# Fitting a helix to the basic surface of Cse2

One arginine on the target meets three side chains of the starting binder at once: two aspartates pair with its charge, and a tryptophan lies against it. It belongs to Cse2/CasB, a type I-E CRISPR-associated protein from Shewanella xiamenensis, and sits in a site rich in arginine and lysine.

Target sequence: MSNLSPELSCLRWWQTLFLPAEQLKEHGLQTAPTLYKAQLKRCDSLSAIMLTEGFRALWLSLPTEIIEKATEQDFACWATLAGVLVYVKRDSKQKLAQVAGNKADGDKSVVSELRFAQLQDAKNAEELLRRMRRVLQQVDHEASVIALIKDVQQWFVEHYNFRPERADKRIAVQWAMDYYRAASAKK

Starting minibinder, 64 residues: SIKEEILEILEEIKDILRAIQSKLKSILKNYGDYLSEEIQDIIWDMISDLEIAIFYTMYIEEQL

The predicted pose of the binder on its target:
């Protein structure tokens, strides 16, 4: 358990909330209380998320060294993930920006360019949380969980630590590339 | 039994909540272009609140 990467620990936490018990046995896991989902979904701030039992379960599932060395930004990152991931009901292979760009009816993407740009323009963790939740609702709660974990982690690194010099390595540009490639696909 | 009666009522409640969600989603799908972004966001918030109510209903069922 503590030997898992923090990303895999987070994925396992998500699985306890959303996978049926039979699938959880494959990983030696038990279902989490349904109450965790309701509590997390109703929180509209990081401070509220941090006080929930569902977040506590995520935090305590992380490797001990991650917990012991966590900065304030690291703690906020995991709280943001708890609040975002509770809006994913089904794991898939498509990244959030890809699903958002996919065509729905006619030539329109599932998420409009203007609404997707609001996510790209998030200035702080509270905005990131709110805007990711809205996109997840519009894509019917289905996106890659592991890709979301990595996306949020990279967003925090860029916002609080180090922004990559190459534009194509920045998360907002990667989201735009994924979105417009999906929006331009002919089907 | 009383437990069975409560479970039947809760199942009916969940069906009603899901039906309301479906109607709200149909407004977004069929009339979204007429609605301001602010109104669309309110409707999405309503859908989310209904989902939370469904989850609390399931929690009650687990406690029975």
């Amino acid at each position: 358990m503590s030997n898992l990467s923090p990303e895999l620990s987070c994925l396992r936490w998500w699985q306890t909330l959303f996978l049926p018990a039979e699938q959880l046995k494959e990983h030696g896991l038990q279902t989490a209380p349904t109450l965790y989902k309701a509590q997390l979904k109703r929180c509209d701030s990081l401070s509220a998320i941090m006080l929930t039992e569902g977040f506590r379960a995520l935090w305590l599932s992380l490797p001990t060294e991650i917990i012991e060395k966590a900065t304030e930004q690291d703690f906020a990152c995991w709280a943001t993930l708890a609040g975002v991931l509770v809006y994913v009901k089904r794991d898939s292979k498509q990244k959030l920006a890809q699903v958002a760009g996919n065509k729905a009816d006619g030539d329109k993407s599932v998420v409009s360019e203007l609404r997707f740009a609001q996510l790209q323009d998030a200035k702080n963790a509270e905005e990131l949380l709110r805007r990711m939740r809205r996109v997840l609702q519009q894509v019917d709660h289905e996106a890659s969980v592991i890709a979301l974990i990595k996306d949020v982690q990279q967003w925090f690194v860029e916002h609080y630590n180090f922004r990559p010099e190459r534009a194509d390595k920045r998360i907002a540009v990667q989201w735009a590339m994924d979105y417009y490639r999906a929006a331009s696909a002919k089907k | 039994s009383i437990k069975e009666e409560i479970l039947e009522i809760l199942e009916e409640i969940k069906d009603i909540l899901r039906a309301i969600q479906s109607k709200l989603k149909s407004i977004l799908k069929n009339y979204g272009d007429y609605l301001s972004e602010e109104i669309q966001d309110i409707i999405w918030d309503m859908i989310s609140d209904l989902e939370i109510a469904i989850f609390y209903t399931m929690y009650i069922e687990e406690q029975l």

The binder's second helix makes most of the contacts, running from the target's Arg115 and Arg134, past Lys41, to Thr34 and Leu35. Each step alters the parent, meaning the best design so far. All structures and outcomes here come from computed predictions, and none is measured.

## Around the target's Lys41

The first step puts tyrosine in place of the binder's Phe55, which rests against the target's Lys37, Ala38 and Lys41. The change is predicted to improve binding. Tyr55 keeps those neighbors and also reaches Thr34, so the benefit may come from covering more of the target helix. This variant becomes the parent.

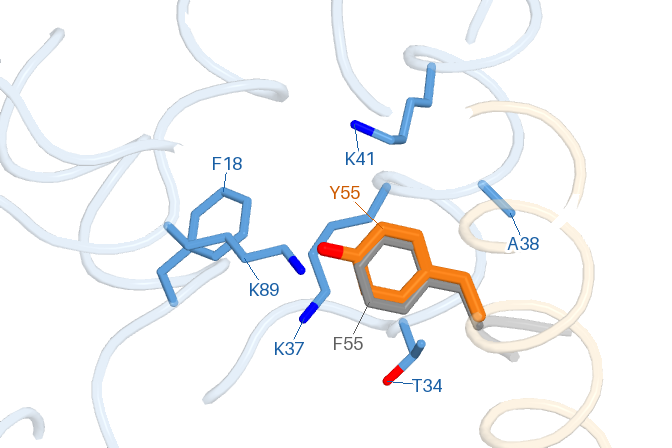
Tyrosine (orange) in place of Phe55 (gray), with target residues in blue, including Thr34, Lys37, Ala38 and Lys41. Only one of the repeated predictions is pictured each time, with dashes for its possible hydrogen bonds; the text goes by what most predictions agree on, which may be fewer bonds.

Next come aspartate in place of Glu51, which touches the target's Lys41 and forms a salt bridge with Lys89, and glutamine in place of Met58, which touches Thr34. Carrying both, the binder is predicted to bind better than its parent. Asp51 pairs with both lysines and Gln58 stays against Thr34, while the binder's Glu37 and Glu62 gain contact with the target's Arg115 and Thr34, respectively. The shorter acid may fit better between the lysines, though either change could be responsible. Both carry forward.

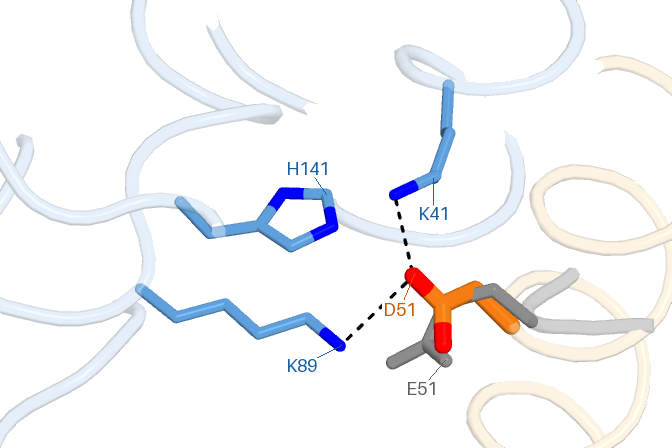
Aspartate in place of Glu51, beside the target's Lys41, Lys89 and His141.

## The two ends of the interface

The binder's Glu37 pairs with the target's Arg115 and hydrogen-bonds to Gln118, while Glu62 hydrogen-bonds to the target's Thr34. This step puts aspartate in place of Glu37 and glutamine in place of Glu62. Predicted binding worsens sharply, and the parent stays. No reliable bound arrangement emerges, so lost reach at 37 and lost charge at 62 are only candidate explanations.

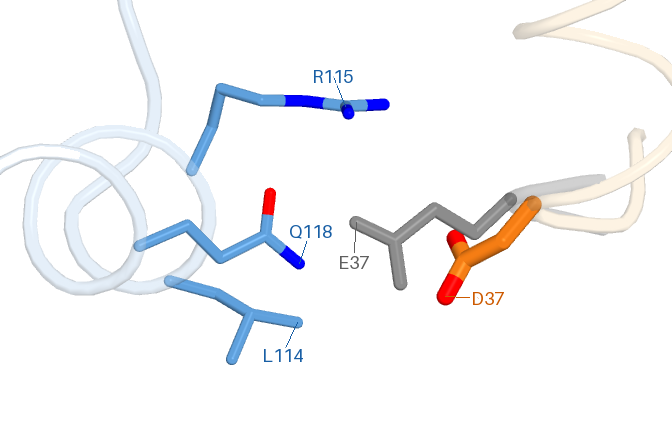
Aspartate in place of Glu37, overlaid on the parent's pose near the target's Leu114, Arg115 and Gln118.

Asparagine in place of Lys25, a first-helix partner of the target's Asp140, comes with phenylalanine in place of Tyr59, which leans on the target's Leu35. In the modelled complex, this variant binds far less favorably than the parent. Its placement is uncertain, and the cost could lie in removing the salt bridge, the tyrosine hydroxyl or both.

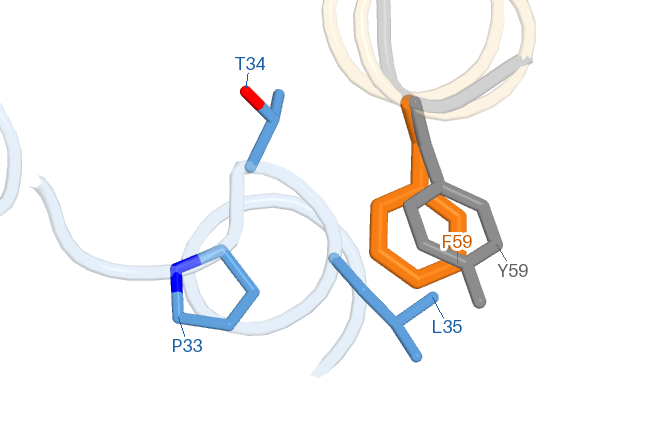
Phenylalanine in place of Tyr59, set on the parent's pose beside the target's Pro33, Thr34 and Leu35.

## Along the contact helix

Arginine goes in place of Trp44, whose ring lies against the target's Arg134, Gln137 and Gln138, with a backbone hydrogen bond linking it to Gln137. This single change is expected to lower affinity greatly. The binder no longer docks convincingly, plausibly because a broad packing surface gives way to a positive charge beside Arg134.

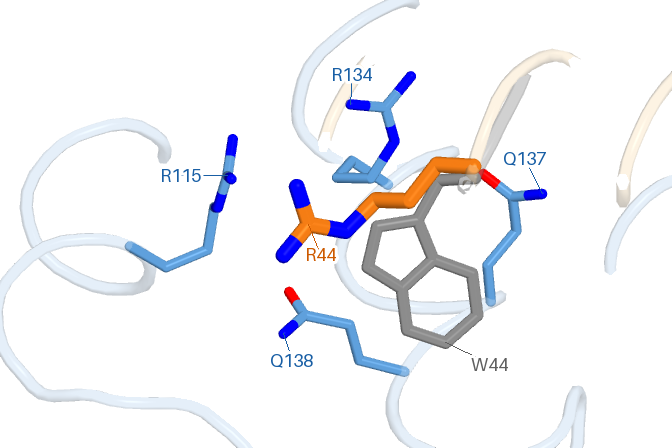
Arginine in place of Trp44, overlaid on the parent's pose near the target's Arg134, Gln137 and Gln138.

The binder's Ser48 hydrogen-bonds to the target's Tyr87, and its Tyr56 covers Leu35 and Ala38 while bonding to Arg42. With asparagine in place of Ser48 and tryptophan in place of Tyr56, the computed verdict is a severe loss of binding. Both replacements are larger and may crowd the interface, but there is no dependable structure to confirm that.

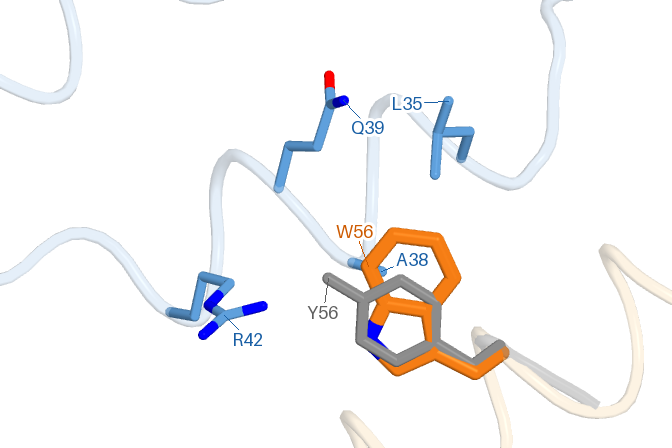
Tryptophan in place of Tyr56, set on the parent's pose among the target's Leu35, Ala38, Gln39 and Arg42.

The next step puts glutamate in place of Ile52, which sits against the target's Lys41 and Arg42, and histidine in place of Tyr55, which spans Thr34 to Lys41. Together they are expected to impair binding badly, and the new contacts cannot be assigned. Lysine and arginine have long hydrocarbon stems, so an acid may be a poor trade for an isoleucine resting on them. The histidine could also contribute.

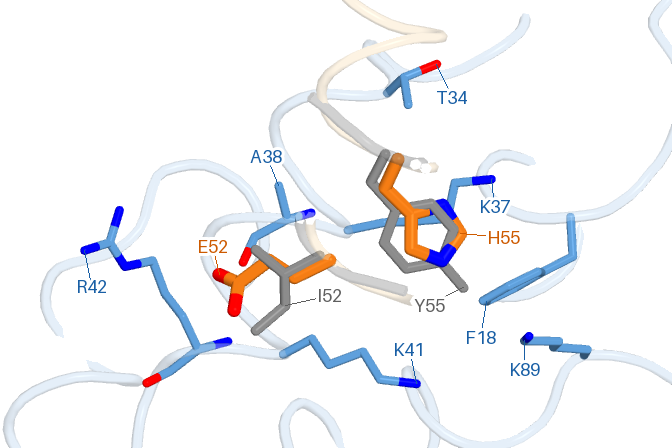
Histidine in place of Tyr55 and glutamate in place of Ile52, on the parent's pose near the target's Lys37, Ala38, Lys41 and Arg42.

Glutamate now goes in place of both Tyr56, the neighbor of the target's Leu35, Ala38 and Arg42, and Gln58, the neighbor of Thr34. With these two acids, the binder is predicted to be much weaker than the parent. It finds no clear position on the target. One possible reason is the cost of pressing a charge against nonpolar Leu35 and Ala38.

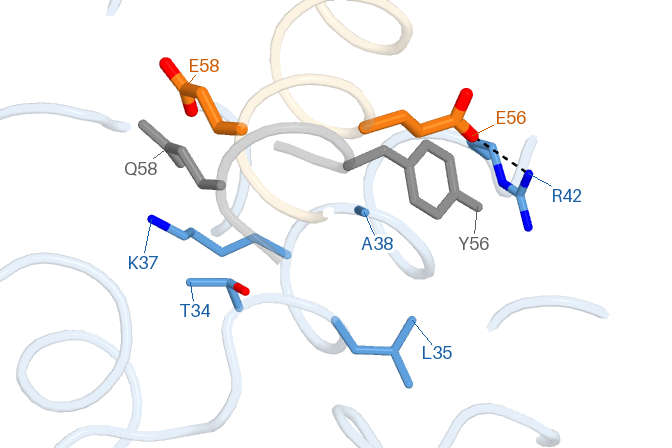
Glutamates in place of Tyr56 and Gln58, with the target's Thr34, Leu35, Ala38 and Arg42.

## The first helix and the aromatic contacts

Lysine in place of Glu11 reverses a charge on the binder's first helix, at a position with no lasting target contact. Predicted binding holds. The lysine finds no steady partner either, presumably because it is too far from the target, and the parent is retained.

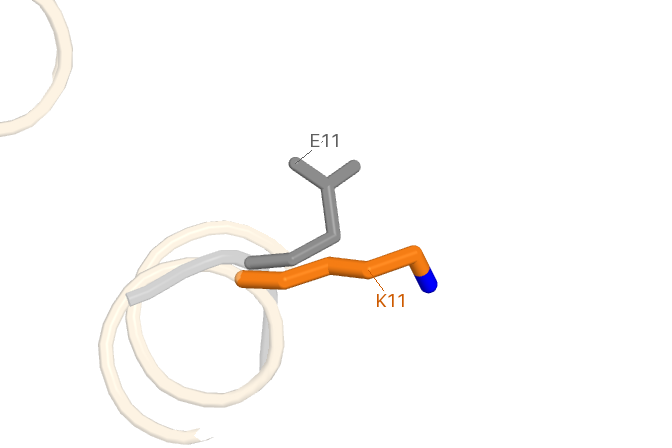
Lysine in place of Glu11, with no target residue near enough to show.

Arginine in place of Trp44 returns, now with glutamate in place of Gln58. The old residues touch the target's Arg134, Gln137 and Gln138, and its Thr34, respectively. Modelled with the target, the variant binds far less favorably than the parent and has no trustworthy placement. The arginine alone already does this, so the step says little about Glu58.

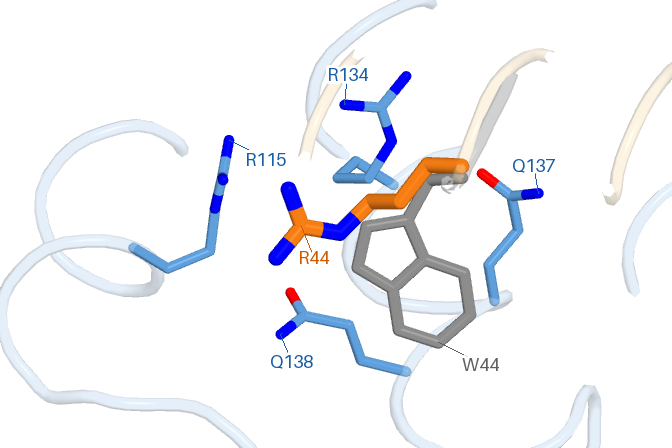
Arginine in place of Trp44, laid over the parent's pose by the target's Arg115, Arg134, Gln137 and Gln138.

Valine in place of Tyr59 and glutamine in place of Glu62 alter the binder's contacts with the target's Leu35 and Thr34. The pair is expected to reduce affinity steeply, and the bound geometry is unresolved. Valine may be too short to reach Leu35 and is less suited to a helix. Gln62 has now appeared in two large losses, however, and is equally suspect.

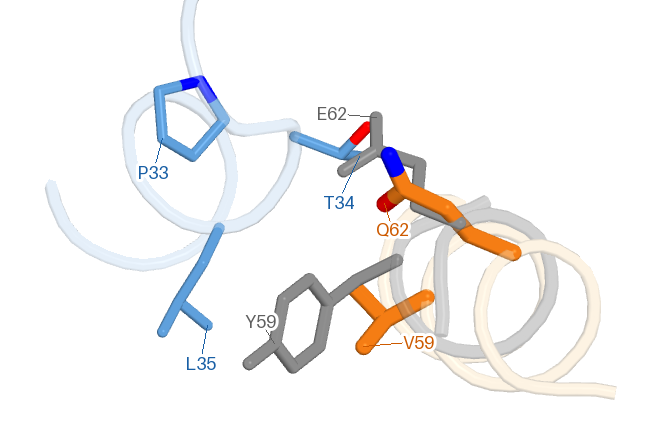
Glutamine in place of Glu62 and valine in place of Tyr59, near the target's Pro33, Thr34 and Leu35.

## Around the target's Arg134

The binder's Asp41 forms salt bridges with the target's Arg115 and Arg134, whereas Ile47 only grazes Gln137. If phenylalanine goes in place of Asp41 and valine in place of Ile47, the prediction is much poorer binding. No well-defined complex results. Removing an acid from between two arginines seems the likelier cause, although the changes are not tested separately.

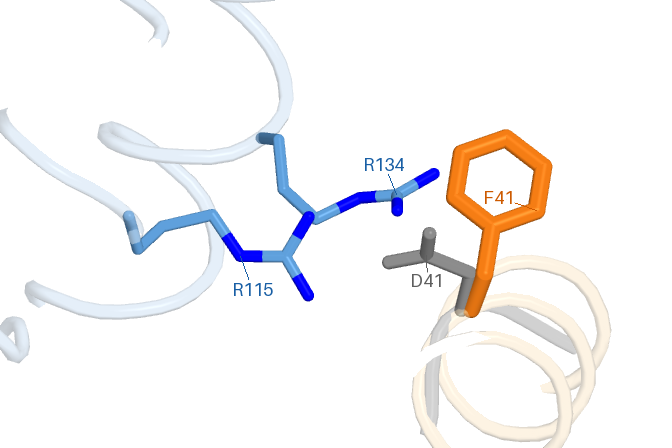
Phenylalanine in place of Asp41, overlaid on the parent's pose beside the target's Arg115 and Arg134.

Glutamate in place of Asp45 lengthens the binder's other acidic partner for Arg134 by one carbon. This is predicted to impair binding severely, and it leaves the docking in doubt. Since the charge is the same, the result suggests that this position depends on side-chain length and geometry.

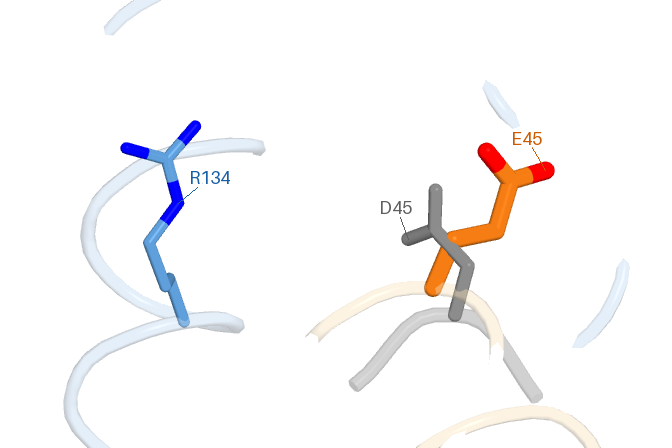
Glutamate in place of Asp45, with the target's Arg134.

Arginine in place of Asp45 alters the same salt bridge, while glycine in place of Glu62 removes the side chain bonded to the target's Thr34. Carrying these, the binder is computed to bind far worse than the parent, with no credible fit. Repulsion from Arg134, lost hydrogen bonds and a looser helix end could all play a part.

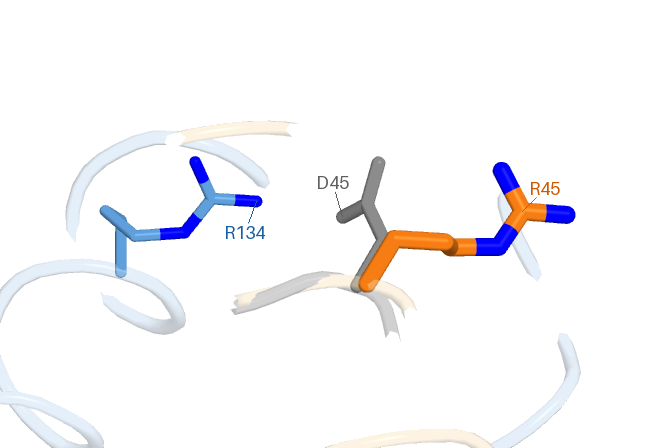
Arginine in place of Asp45, set on the parent's pose next to the target's Arg134.

## The Ala38 patch and the rim

Lysine goes in place of Glu8, which has no regular target partner, and aspartate in place of Tyr55, which lies over the target's Thr34, Lys37, Ala38 and Lys41. Predicted binding improves, and both changes enter the parent. Asp55 still touches Thr34 and Ala38 and forms a salt bridge with Lys41. The binder's Asp51 lets go of that lysine, and its Glu62 loses some packing against Thr34. A well-placed charge may more than repay the missing ring, though a longer-range effect of Lys8 cannot be excluded.

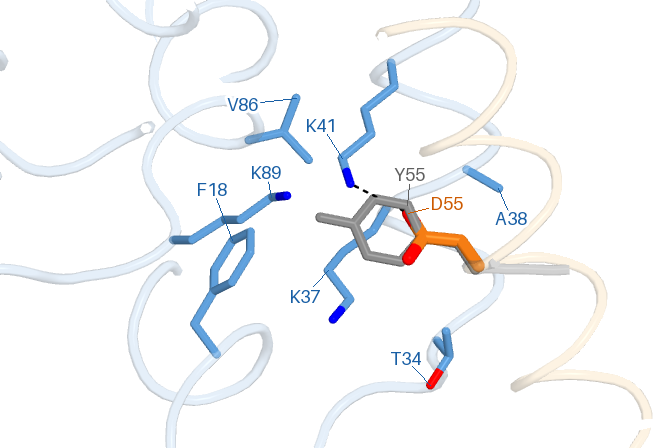
Aspartate in place of Tyr55, among target residues including Thr34, Lys37, Ala38 and Lys41.

Arginine in place of Lys29, which just brushes the target's Asp105, comes with leucine in place of Tyr56, which in this parent rests on the target's Leu35 and Ala38. In the computed complex, the variant binds about as favorably as the parent, which is kept. Arg29 makes no persistent contact, and Leu56 retains Ala38. A moderately sized nonpolar side chain may be enough at 56.

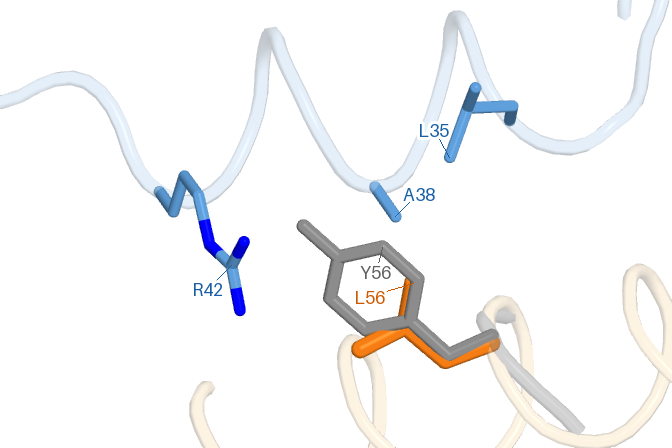
Leucine in place of Tyr56, beside the target's Leu35, Ala38 and Arg42.

Glutamine in place of Asp33 neutralizes the binder's partner for Lys108, on a target loop. The change is expected to leave affinity about the same, and it is not adopted. The salt bridge disappears with nothing to replace it, suggesting that this peripheral pair contributes little, as is common for charges exposed to water.

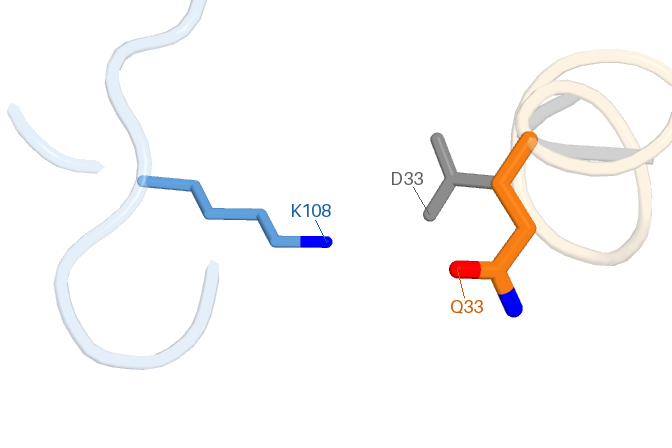
Glutamine in place of Asp33, with the target's Lys108.

## The whole interface

The best design has lysine in place of Glu8, aspartates in place of Glu51 and Phe55, and glutamine in place of Met58. It is predicted to bind far better than the starting design, with a confidently modelled interface.

Final sequence: SIKEEILKILEEIKDILRAIQSKLKSILKNYGDYLSEEIQDIIWDMISDLDIAIDYTQYIEEQL

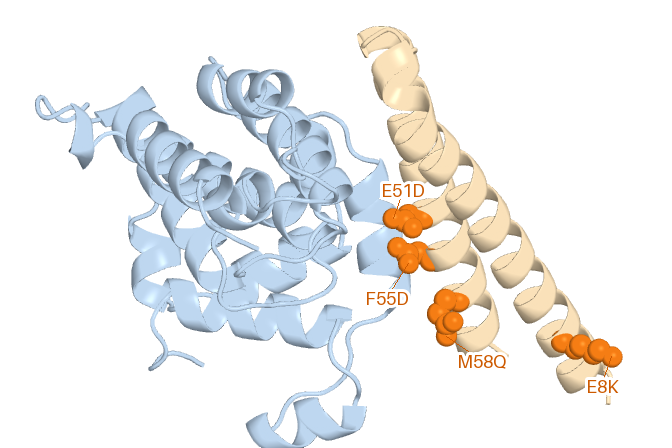
The final complex, with the target in pale blue, the binder in pale orange and the side chains that differ from the start as orange spheres.

The predictions favor a helix that offers this basic surface carefully placed acids, interspersed with nonpolar packing. The clearest preferences are for tryptophan at binder position 44 and a short aspartate at 45, both against the target's Arg134. Aspartates at 51 and 55 suit the target's Lys89 and Lys41, and glutamine at 58 fits against Thr34, though each arrives alongside another change.

Paired changes also argue, less directly, for keeping the binder's Glu37 and Asp41 by the target's arginines, small Ser48 by Tyr87, and Ile52 on Lys41 and Arg42. The same goes for the binder's Lys25, Tyr59 and Glu62. Position 56 appears to accept tyrosine or leucine over the target's Ala38, and positions 11, 29 and 33 tolerate the replacements tried.

The models disfavor positive charge facing Arg134, and they cast doubt on extra bulk at 48 and 56 and on acids at the packing positions 52 and 56. They also caution against treating aspartate and glutamate as interchangeable: on this surface, an acid's reach appears to matter along with its charge.